Engineer: A polar glutamine stands out among the leucines and isoleucines of one helix on our target, a PAS domain-containing protein from unclassified Leptolyngbya.

The target sequence is: MMRIFAFLERDAILQQLIEGVIVTDVKGRITFVNDAASRLHGVAKLDVLPEDYSEMYHLYTEEGHPYPAAELPLSRAVLKDEVVKEARWRIRRSDGTEILVEGNARPVYDEQGRKIAAVLTLRAL

The starting 94-residue minibinder is: MDPVVAAFAFLLSDALDSLEEYYRRAVARGVPGAEELAEEVADFKERIARRLKEVLAEHRRGEISPEDAMRRLKRLKKEMLRFALSLIEREEAS

A model of the two together, with the target as the first chain:
């Protein structure tokens, strides 16, 4: 049945439209967290700088170690101008649950090629 | 230009490209009916991309606030979701 295969592939595309989104300014200060990202993390703290991402959003490596803040996809995007794709990490929520997520991060540029933000998208696996 | 507006516009554009690529691959695989759907997706992408560029141009010129630009981008997102779901519904009916 073509429906089953088409649904699975299209569902991944639909997930792009409903993914969690976090946006920062050029220094990595979090300026925007959408509802989906808030639900995934259990928090939506603004004005968090890269050195505090991991602690404030409760981020861990797939192996279960605290995620080094400087190595987080969003940190790499905003501080090192990296495009990071299909990175995986864990979020531990205050209710005791833990989820595995997959996400992408990249810098955002204006028409003059100047970095003006960075954006992270993520979804639960 | 407002950074959140720019980020959202990019994400919507990326989603349109992904949707188009999905159906282009379905045509390449010989999936029955995929050519008609791919044409509809290409037409949809062209229409939404034009409106997206319009929102960005108006915002860049200072004609609409960041809040108004985001409202229009969110409306476009809802249209994209409805369109994608309609494609699923049509495939289920065939």
């Amino acid at each position: 049945m073509m429906r089953i295969f088409a649904f699975l592939e299209r569902d991944a595309i639909l997930q792009q439209l409903i993914e969690g989104v976090i946006v920062t300014d050029v220094k990595g200060r979090i300026t925007f967290v959408n509802d989906a990202a808030s639900r995934l993390h259990g928090v939506a703290k603004l004005d968090v700088l890269p050195e505090d991402y991991s602690e404030m959003y409760h981020l861990y490596t797939e192996e279960g170690h605290p995620y080094p803040a400087a190595e987080l996809p969003l940190s790499r995007a905003v501080l090192k101008d990296e495009v990071v794709k299909e990175a995986r990490w864990r979020i531990r929520r205050s209710d005791g649950t833990e989820i595995l997520v997959e996400g992408n991060a990249r810098p955002v540029y204006d028409e003059q090629g100047r970095k003006i933000a960075a954006v992270l998208t993520l979804r639960a696996l | 230009m407002d950074p959140v507006v720019a980020a959202f516009a990019f994400l919507l554009s990326d989603a349109l490209d992904s949707l188009e690529e999905y159906y282009r691959r379905a045509v390449a695989r010989g999936v029955p009916g995929a050519e008609e759907l791919a044409e509809e997706v290409a037409d949809f992408k062209e229409r939404i991309a034009r409106r997206l560029k319009e929102v960005l141009a108006e915002h860049r010129r200072g004609e609409i606030s960041p809040e108004d630009a985001m409202r229009r981008l969110k409306r476009l997102k809802k249209e994209m979701l409805r369109f994608a779901l309609s494609l699923i519904e049509r495939e289920e009916a065939s």

How do they meet?

Analyst: That glutamine is Gln16. The binder's first and third helices lie against its helix, and the first also covers target strands bearing Val21, Val23 and Phe32. Every structure and binding outcome here is computed, and none is measured.

Engineer: The first round swaps in Leu11Lys and Arg60Tyr. Do they make a better or a worse binder?

Analyst: A far worse one, by prediction. Binder Leu11 starts against target Val21 and Thr121, and binder Arg60 forms a salt bridge with target Glu111. After the swaps, no reliable pose emerges. Burying a charge and removing a charge pair could both hurt.

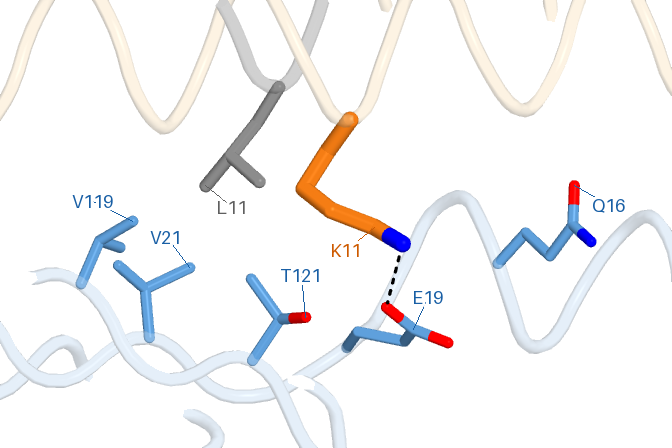
Leu11Lys near target Val21 and Thr121, with the old side chain gray, the new one orange and target residues blue. Dashes in these pictures mark polar contacts in a single prediction; the description keeps to bonds found in a majority of the models.

Engineer: Which way does binding move with Leu19Met and Val31Ile?

Analyst: Upward, in the prediction. Binder Met19 keeps the leucine's contact with target Ile13, while Ile31 in a binder loop reaches target Ile4, where valine has no steady partner. Binder Asp14 also gains a hydrogen bond to target Gln16. Better nonpolar fit may explain it, though neither swap can take sole credit. Both carry forward into the best design so far.

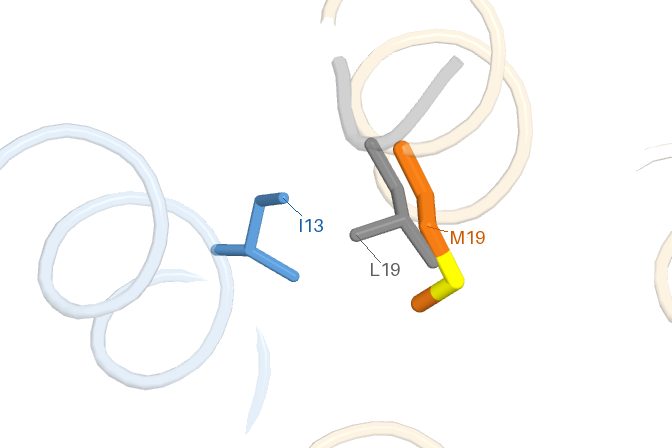
Leu19Met beside target Ile13.

Engineer: Would it bind better or worse after Tyr23Arg and Arg25Ser?

Analyst: Neither; predicted binding is similar. Binder position 23 has no lasting target contact either way, and position 25 goes from grazing target Glu9 to grazing Glu9 and Phe7. The binder's Ala15 and Leu81 lose some packing without evident cost. Neither swap is kept.

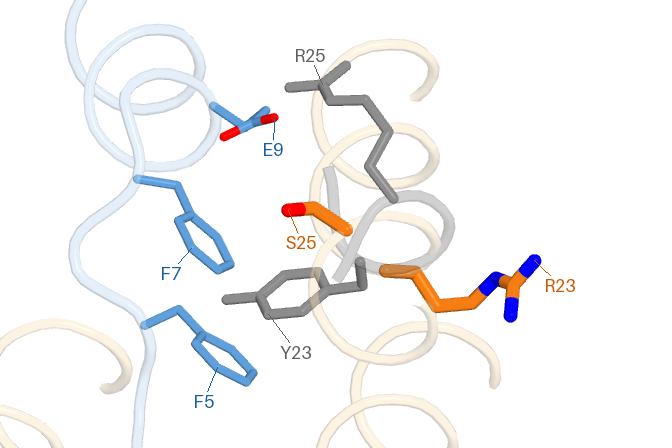
Arg25Ser and Tyr23Arg, with target Phe5, Phe7 and Glu9.

Engineer: Is a variant with Arg25Asp and Ala69Leu worth synthesizing for tighter binding?

Analyst: No, it is predicted to bind far worse, with no dependable pose. Beforehand, binder Arg25 only brushes target Glu9, and Ala69 in the third helix has no regular target contact. Aspartate might repel Glu9, or leucine might crowd the binder's fold, but the contacts don't settle it.

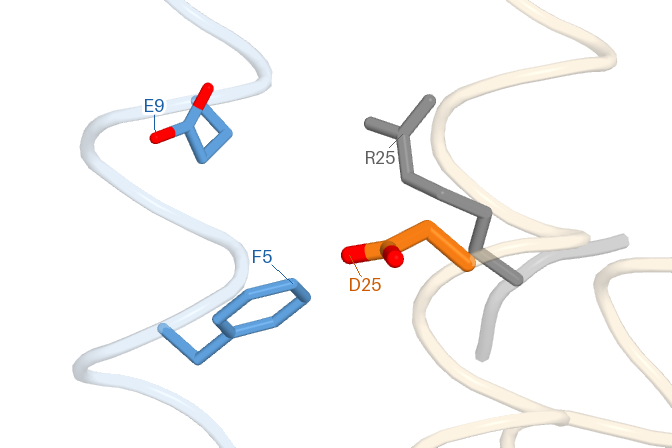
Arg25Asp near target Phe5 and Glu9.

Engineer: Is binding preserved with Phe8Met and Lys77Arg?

Analyst: Preserved and improved, the prediction says. Binder Phe8 has no steady contact by this stage, and methionine lightly touches target Phe32. Binder Arg77 keeps lysine's hydrogen bond to the backbone of target Leu17, though not its packing. Binder Met70 and Ile88 gain contacts with target Phe32 and Leu14 respectively, so the third helix may sit better. Both swaps join the best design so far.

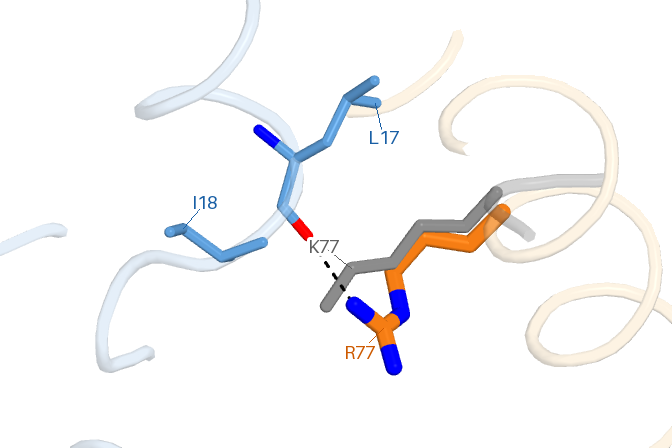
Lys77Arg beside target Leu17 and Ile18.

Engineer: Do Phe10Glu and Ile31Val make a better or a worse binder?

Analyst: Neither; it stays comparable in the prediction. Binder position 10 trades packing against target Arg106 for a salt bridge with it, and arginine can suit either an aromatic ring or an acid. Binder Asp14 also pairs with Arg106, leaving target Gln16. Binder Ile31 now only skims target Arg3, whereas valine rests on target Ile4. The exchanges seem to balance, and neither swap stays.

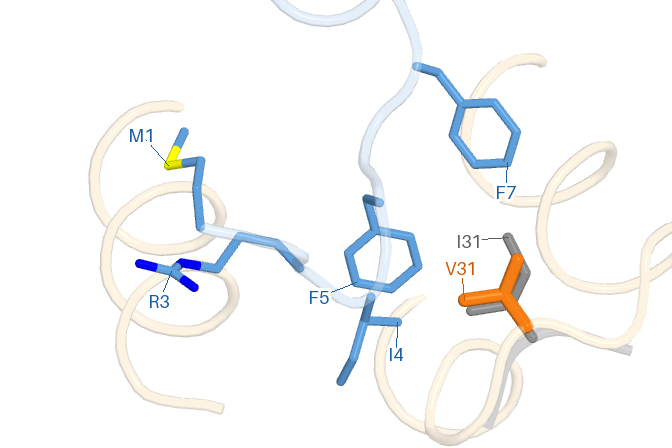
Ile31Val near target Arg3, Ile4 and Phe5.

Engineer: What direction does binding take with Arg25Asp and Leu81Ala?

Analyst: No clear change is predicted. Binder Arg25 gives up the salt bridge it now has with target Glu9, and shrinking Leu81 loosens its contact with target Leu17 and Ile18. New contacts may compensate, including binder Leu11 with target Val119 and binder Lys74 with target Phe32. Neither swap is kept. Since Arg25Asp is tolerated here, Ala69Leu is the likelier cause of the earlier collapse, although the background differs.

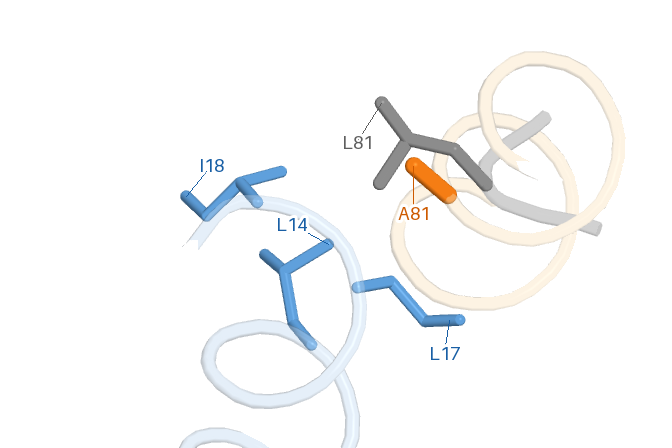
Leu81Ala facing target Leu14, Leu17 and Ile18.

Engineer: Better or worse after Leu11His and Arg25Gln?

Analyst: Far worse, according to the prediction. Binder position 11 leaves target Val21 and Thr121 to hydrogen-bond with the backbone of target Gln16, and the pose shifts. Binder Gln25 loses the bridge to target Glu9, but the previous round tolerates that loss. I suspect histidine is too polar for leucine's place.

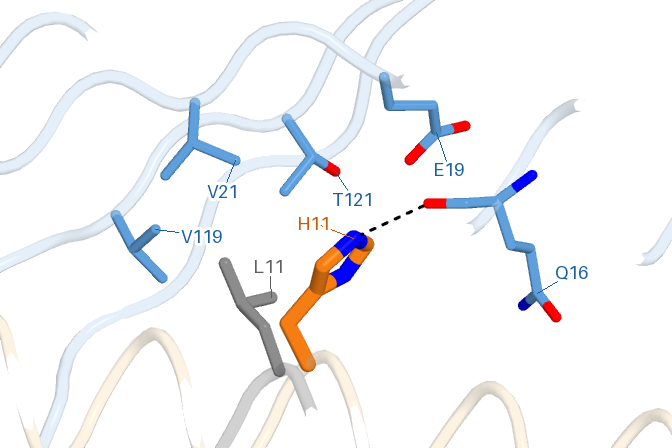
Leu11His among target Gln16, Val21 and Thr121.

Engineer: Is the Phe10Gln and Ser18Glu variant worth making?

Analyst: No, its predicted binding is worse. Binder Gln10 hardly reaches target Arg106, offering neither phenylalanine's packing nor glutamate's charge. Binder Glu18 lies against target Gln16 without serine's hydrogen bond, and binder Asp14 loses its bond to Gln16 too. New packing around target Phe5 apparently doesn't repay those losses.

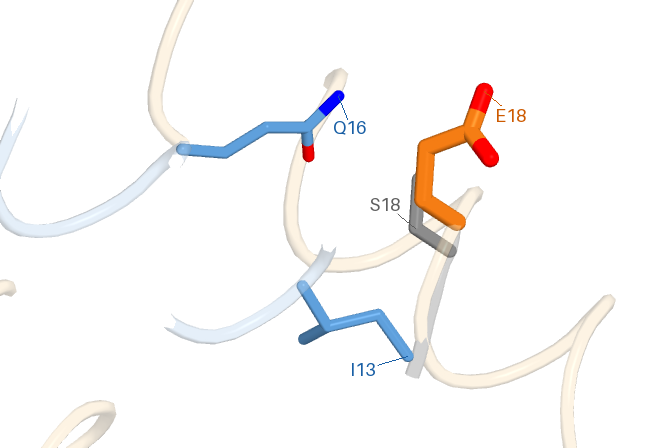
Ser18Glu near target Ile13 and Gln16.

Engineer: Does binding hold with Arg77Val and Phe83Tyr?

Analyst: No, it is predicted to drop. Binder Arg77 hydrogen-bonds to the backbone of target Leu17, but valine has no side-chain donor and just grazes that residue. Binder position 83 makes no steady target contact in either form, so the missing bond is the more visible explanation.

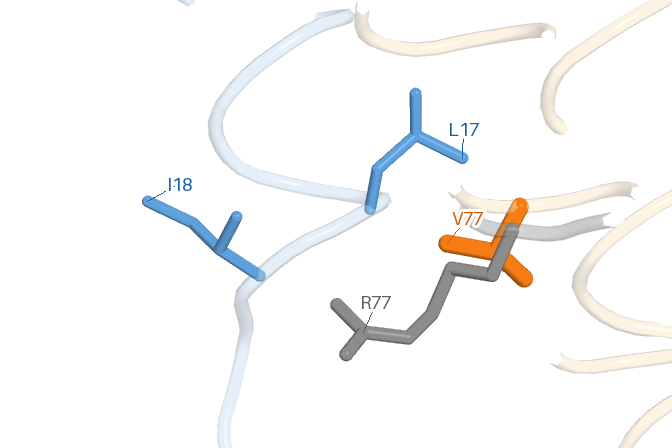
Arg77Val beside target Leu17 and Ile18.

Engineer: Do Ala15Gly and Ile31Val give a better or a worse binder?

Analyst: A much worse one, as modelled. Binder Ala15 sits on target Leu17, whereas glycine scarcely touches target Gln16. Binder Met19 and Tyr22 also lose packing on target Ile13 and Arg10 respectively. Binder Val31 has no steady partner here, but it is tolerated earlier. That points to glycine, which removes a methyl group and tends to destabilize helices.

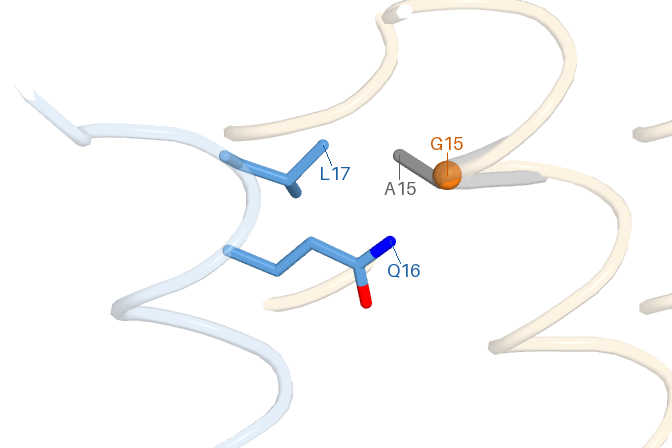
Ala15Gly next to target Gln16 and Leu17.

Engineer: Which way do Ala7Leu and Asp14Ser move binding?

Analyst: Sharply downward in the prediction, with no trustworthy pose. In the best design so far, binder Ala7 nestles against target Val23 and Val119, and binder Asp14 hydrogen-bonds to target Gln16. Leucine may be too large for that space, though the aspartate's loss could contribute.

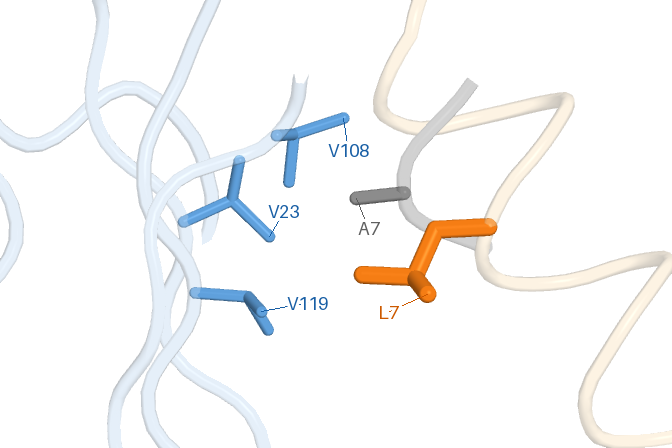
Ala7Leu against target Val23, Val108 and Val119.

Engineer: Would Pro3Ala and Arg77Thr leave it binding better or worse?

Analyst: Worse, the prediction suggests. Binder position 3 still contacts target Ile116 as alanine. Binder Thr77 loses the backbone hydrogen bond to target Leu17, and binder Arg60 loses packing on target Glu111. Threonine has a hydroxyl, but its short, branched side chain may not reach.

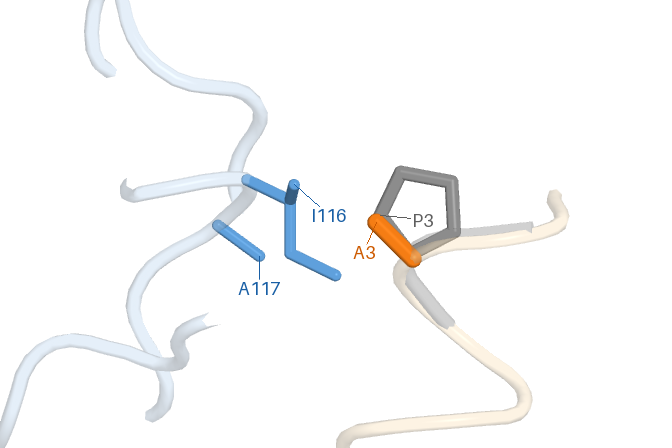
Pro3Ala beside target Ile116 and Ala117.

Engineer: Would you synthesize the Met8Lys and Leu11Gln variant for tighter binding?

Analyst: No, it is expected to bind far worse. Binder Lys8 loses methionine's light touch on target Phe32, and binder position 11 leaves target Val21 and Thr121 for the backbone of target Glu19. The pose shifts, taking binder Val4 and Ala7 off target Val23. New hydrogen bonds seem a poor substitute for that nonpolar packing.

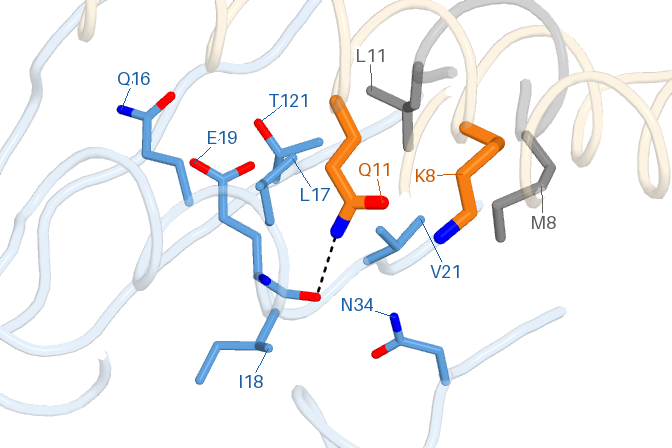
Leu11Gln and Met8Lys, with target Glu19, Val21 and Thr121.

Engineer: Is binding preserved with Asp14Ser and Tyr22Phe?

Analyst: Yes, essentially preserved in the prediction. Binder Ser14 loses the hydrogen bond to target Gln16. Binder Phe22 keeps tyrosine's packing on target Glu9, Arg10 and Ile13 and adds Phe5 and Ala6, so the ring seems to matter more than the hydroxyl. Neither swap is kept, but tolerance of Asp14Ser here casts suspicion on Ala7Leu in the earlier pairing.

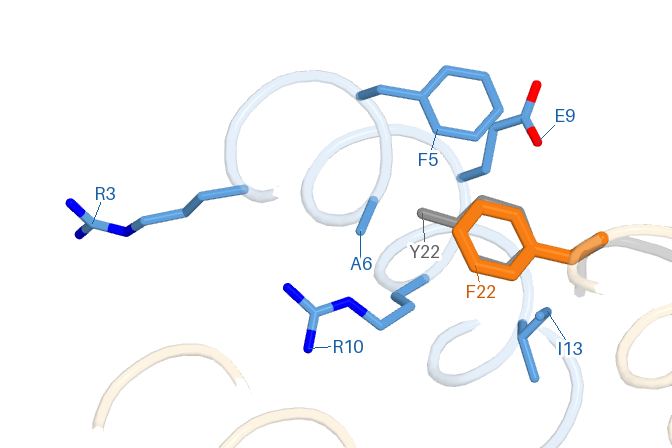
Tyr22Phe among target Phe5, Ala6, Glu9, Arg10 and Ile13.

Engineer: Is it a better or a worse binder with Leu11Ser and Ser94Asp?

Analyst: Far worse, as computed. The binder's terminal position 94 has no steady target contact either way. Binder position 11 abandons target Val21 and Thr121 for a hydrogen bond to target Glu19. The pose shifts, binder Val4 and Ala7 leave target Val23, and binder Asp14 approaches the like-charged Glu19. Every polar replacement of Leu11 accompanies a large predicted loss, always with a second swap, which suggests leucine anchors this helix.

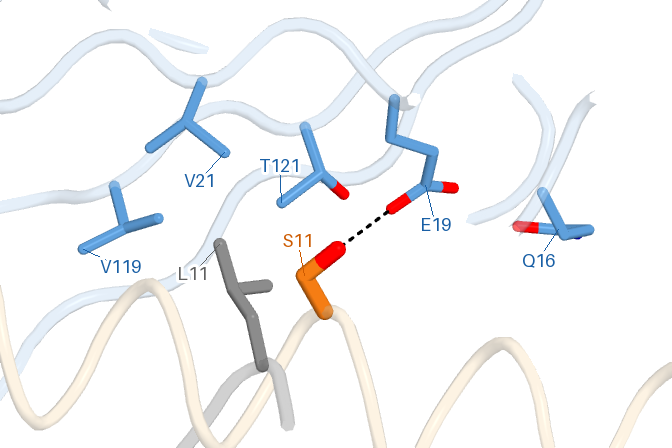
Leu11Ser near target Glu19, Val21 and Thr121.

Engineer: What direction does binding take with Ala6Leu and Glu91Phe?

Analyst: Downward, by prediction. Binder Leu6 presses on target Val108 and Ile116, which alanine only brushes. Binder position 91 trades its salt bridge with target Arg10 for packing on target Ala6, and binder Arg60 loses packing on target Glu111. The charge pair may be worth more than the added nonpolar contact, though the swaps aren't separated.

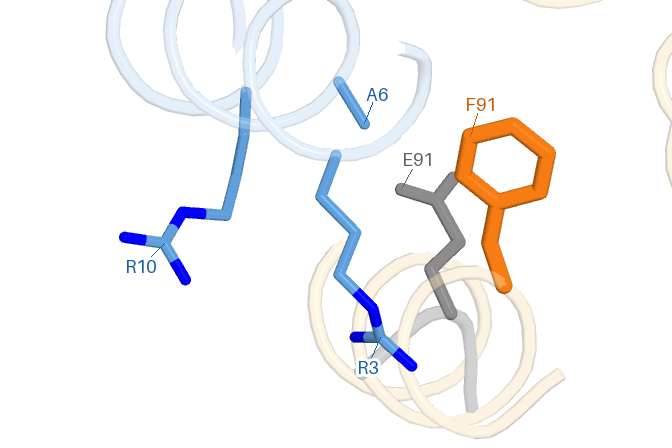
Glu91Phe near target Arg3, Ala6 and Arg10.

Engineer: Does it bind better or worse after Ser18Asn and Arg77Asn?

Analyst: Better, in the prediction. Binder Asn18 keeps the hydrogen bond to target Gln16, and binder Asn77 keeps the one to the backbone of target Leu17, so that bond needs no positive charge. Binder Ala15 loses its packing on Leu17. The amides may offer better geometry, but the contacts don't explain the gain. Both swaps carry forward.

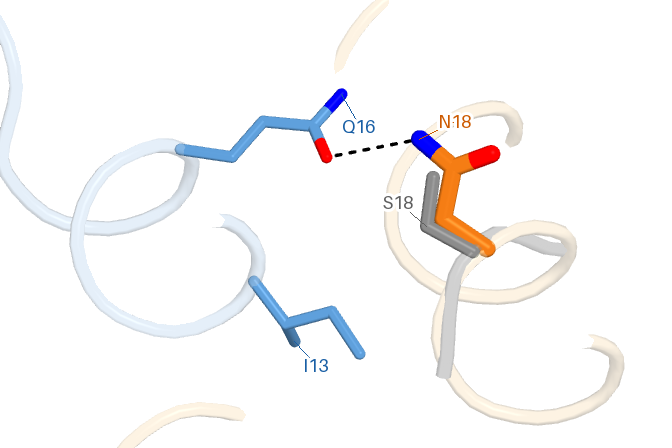
Ser18Asn beside target Ile13 and Gln16.

Engineer: Which design is best overall?

Analyst: That one, which is predicted to bind far better than the start, with a confidently modelled interface. It carries Phe8Met, Ser18Asn, Leu19Met, Val31Ile and Lys77Asn.

Its sequence is: MDPVVAAMAFLLSDALDNMEEYYRRAVARGIPGAEELAEEVADFKERIARRLKEVLAEHRRGEISPEDAMRRLKRLNKEMLRFALSLIEREEAS

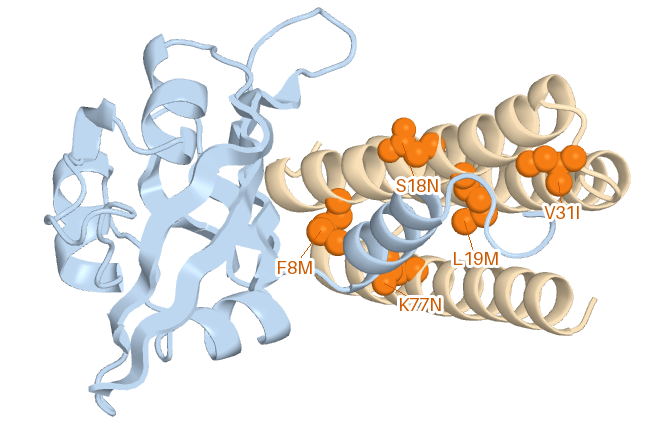
The final complex, with the target pale blue, the binder pale orange and side chains that differ from the start as orange spheres.

Engineer: So what does this target want from a binder?

Analyst: On the target's strands, the predictions favor nonpolar side chains of matching size: binder Leu11 against Val21 and Thr121, small Ala7 against Val23 and Val119, and Val4 against Val23 and Phe32. Along the target's helix, they favor alanine at binder position 15, methionine at 19 and an aromatic ring at 22, with the third helix covering target Leu14, Leu17 and Ile18.

They also favor hydrogen bonds from binder position 18 to target Gln16 and from 77 to the target's Leu17 backbone, with asparagine suiting both. Binder Glu91 pairs with target Arg10, and binder Arg60 with target Glu111, while binder positions 10, 14 and 25 allow some variety.

Since every swap comes paired, individual blame remains an inference. Still, the predictions argue against polar residues at binder position 11, bulk at 7 or 69, glycine at 15, and short, branched side chains at 77.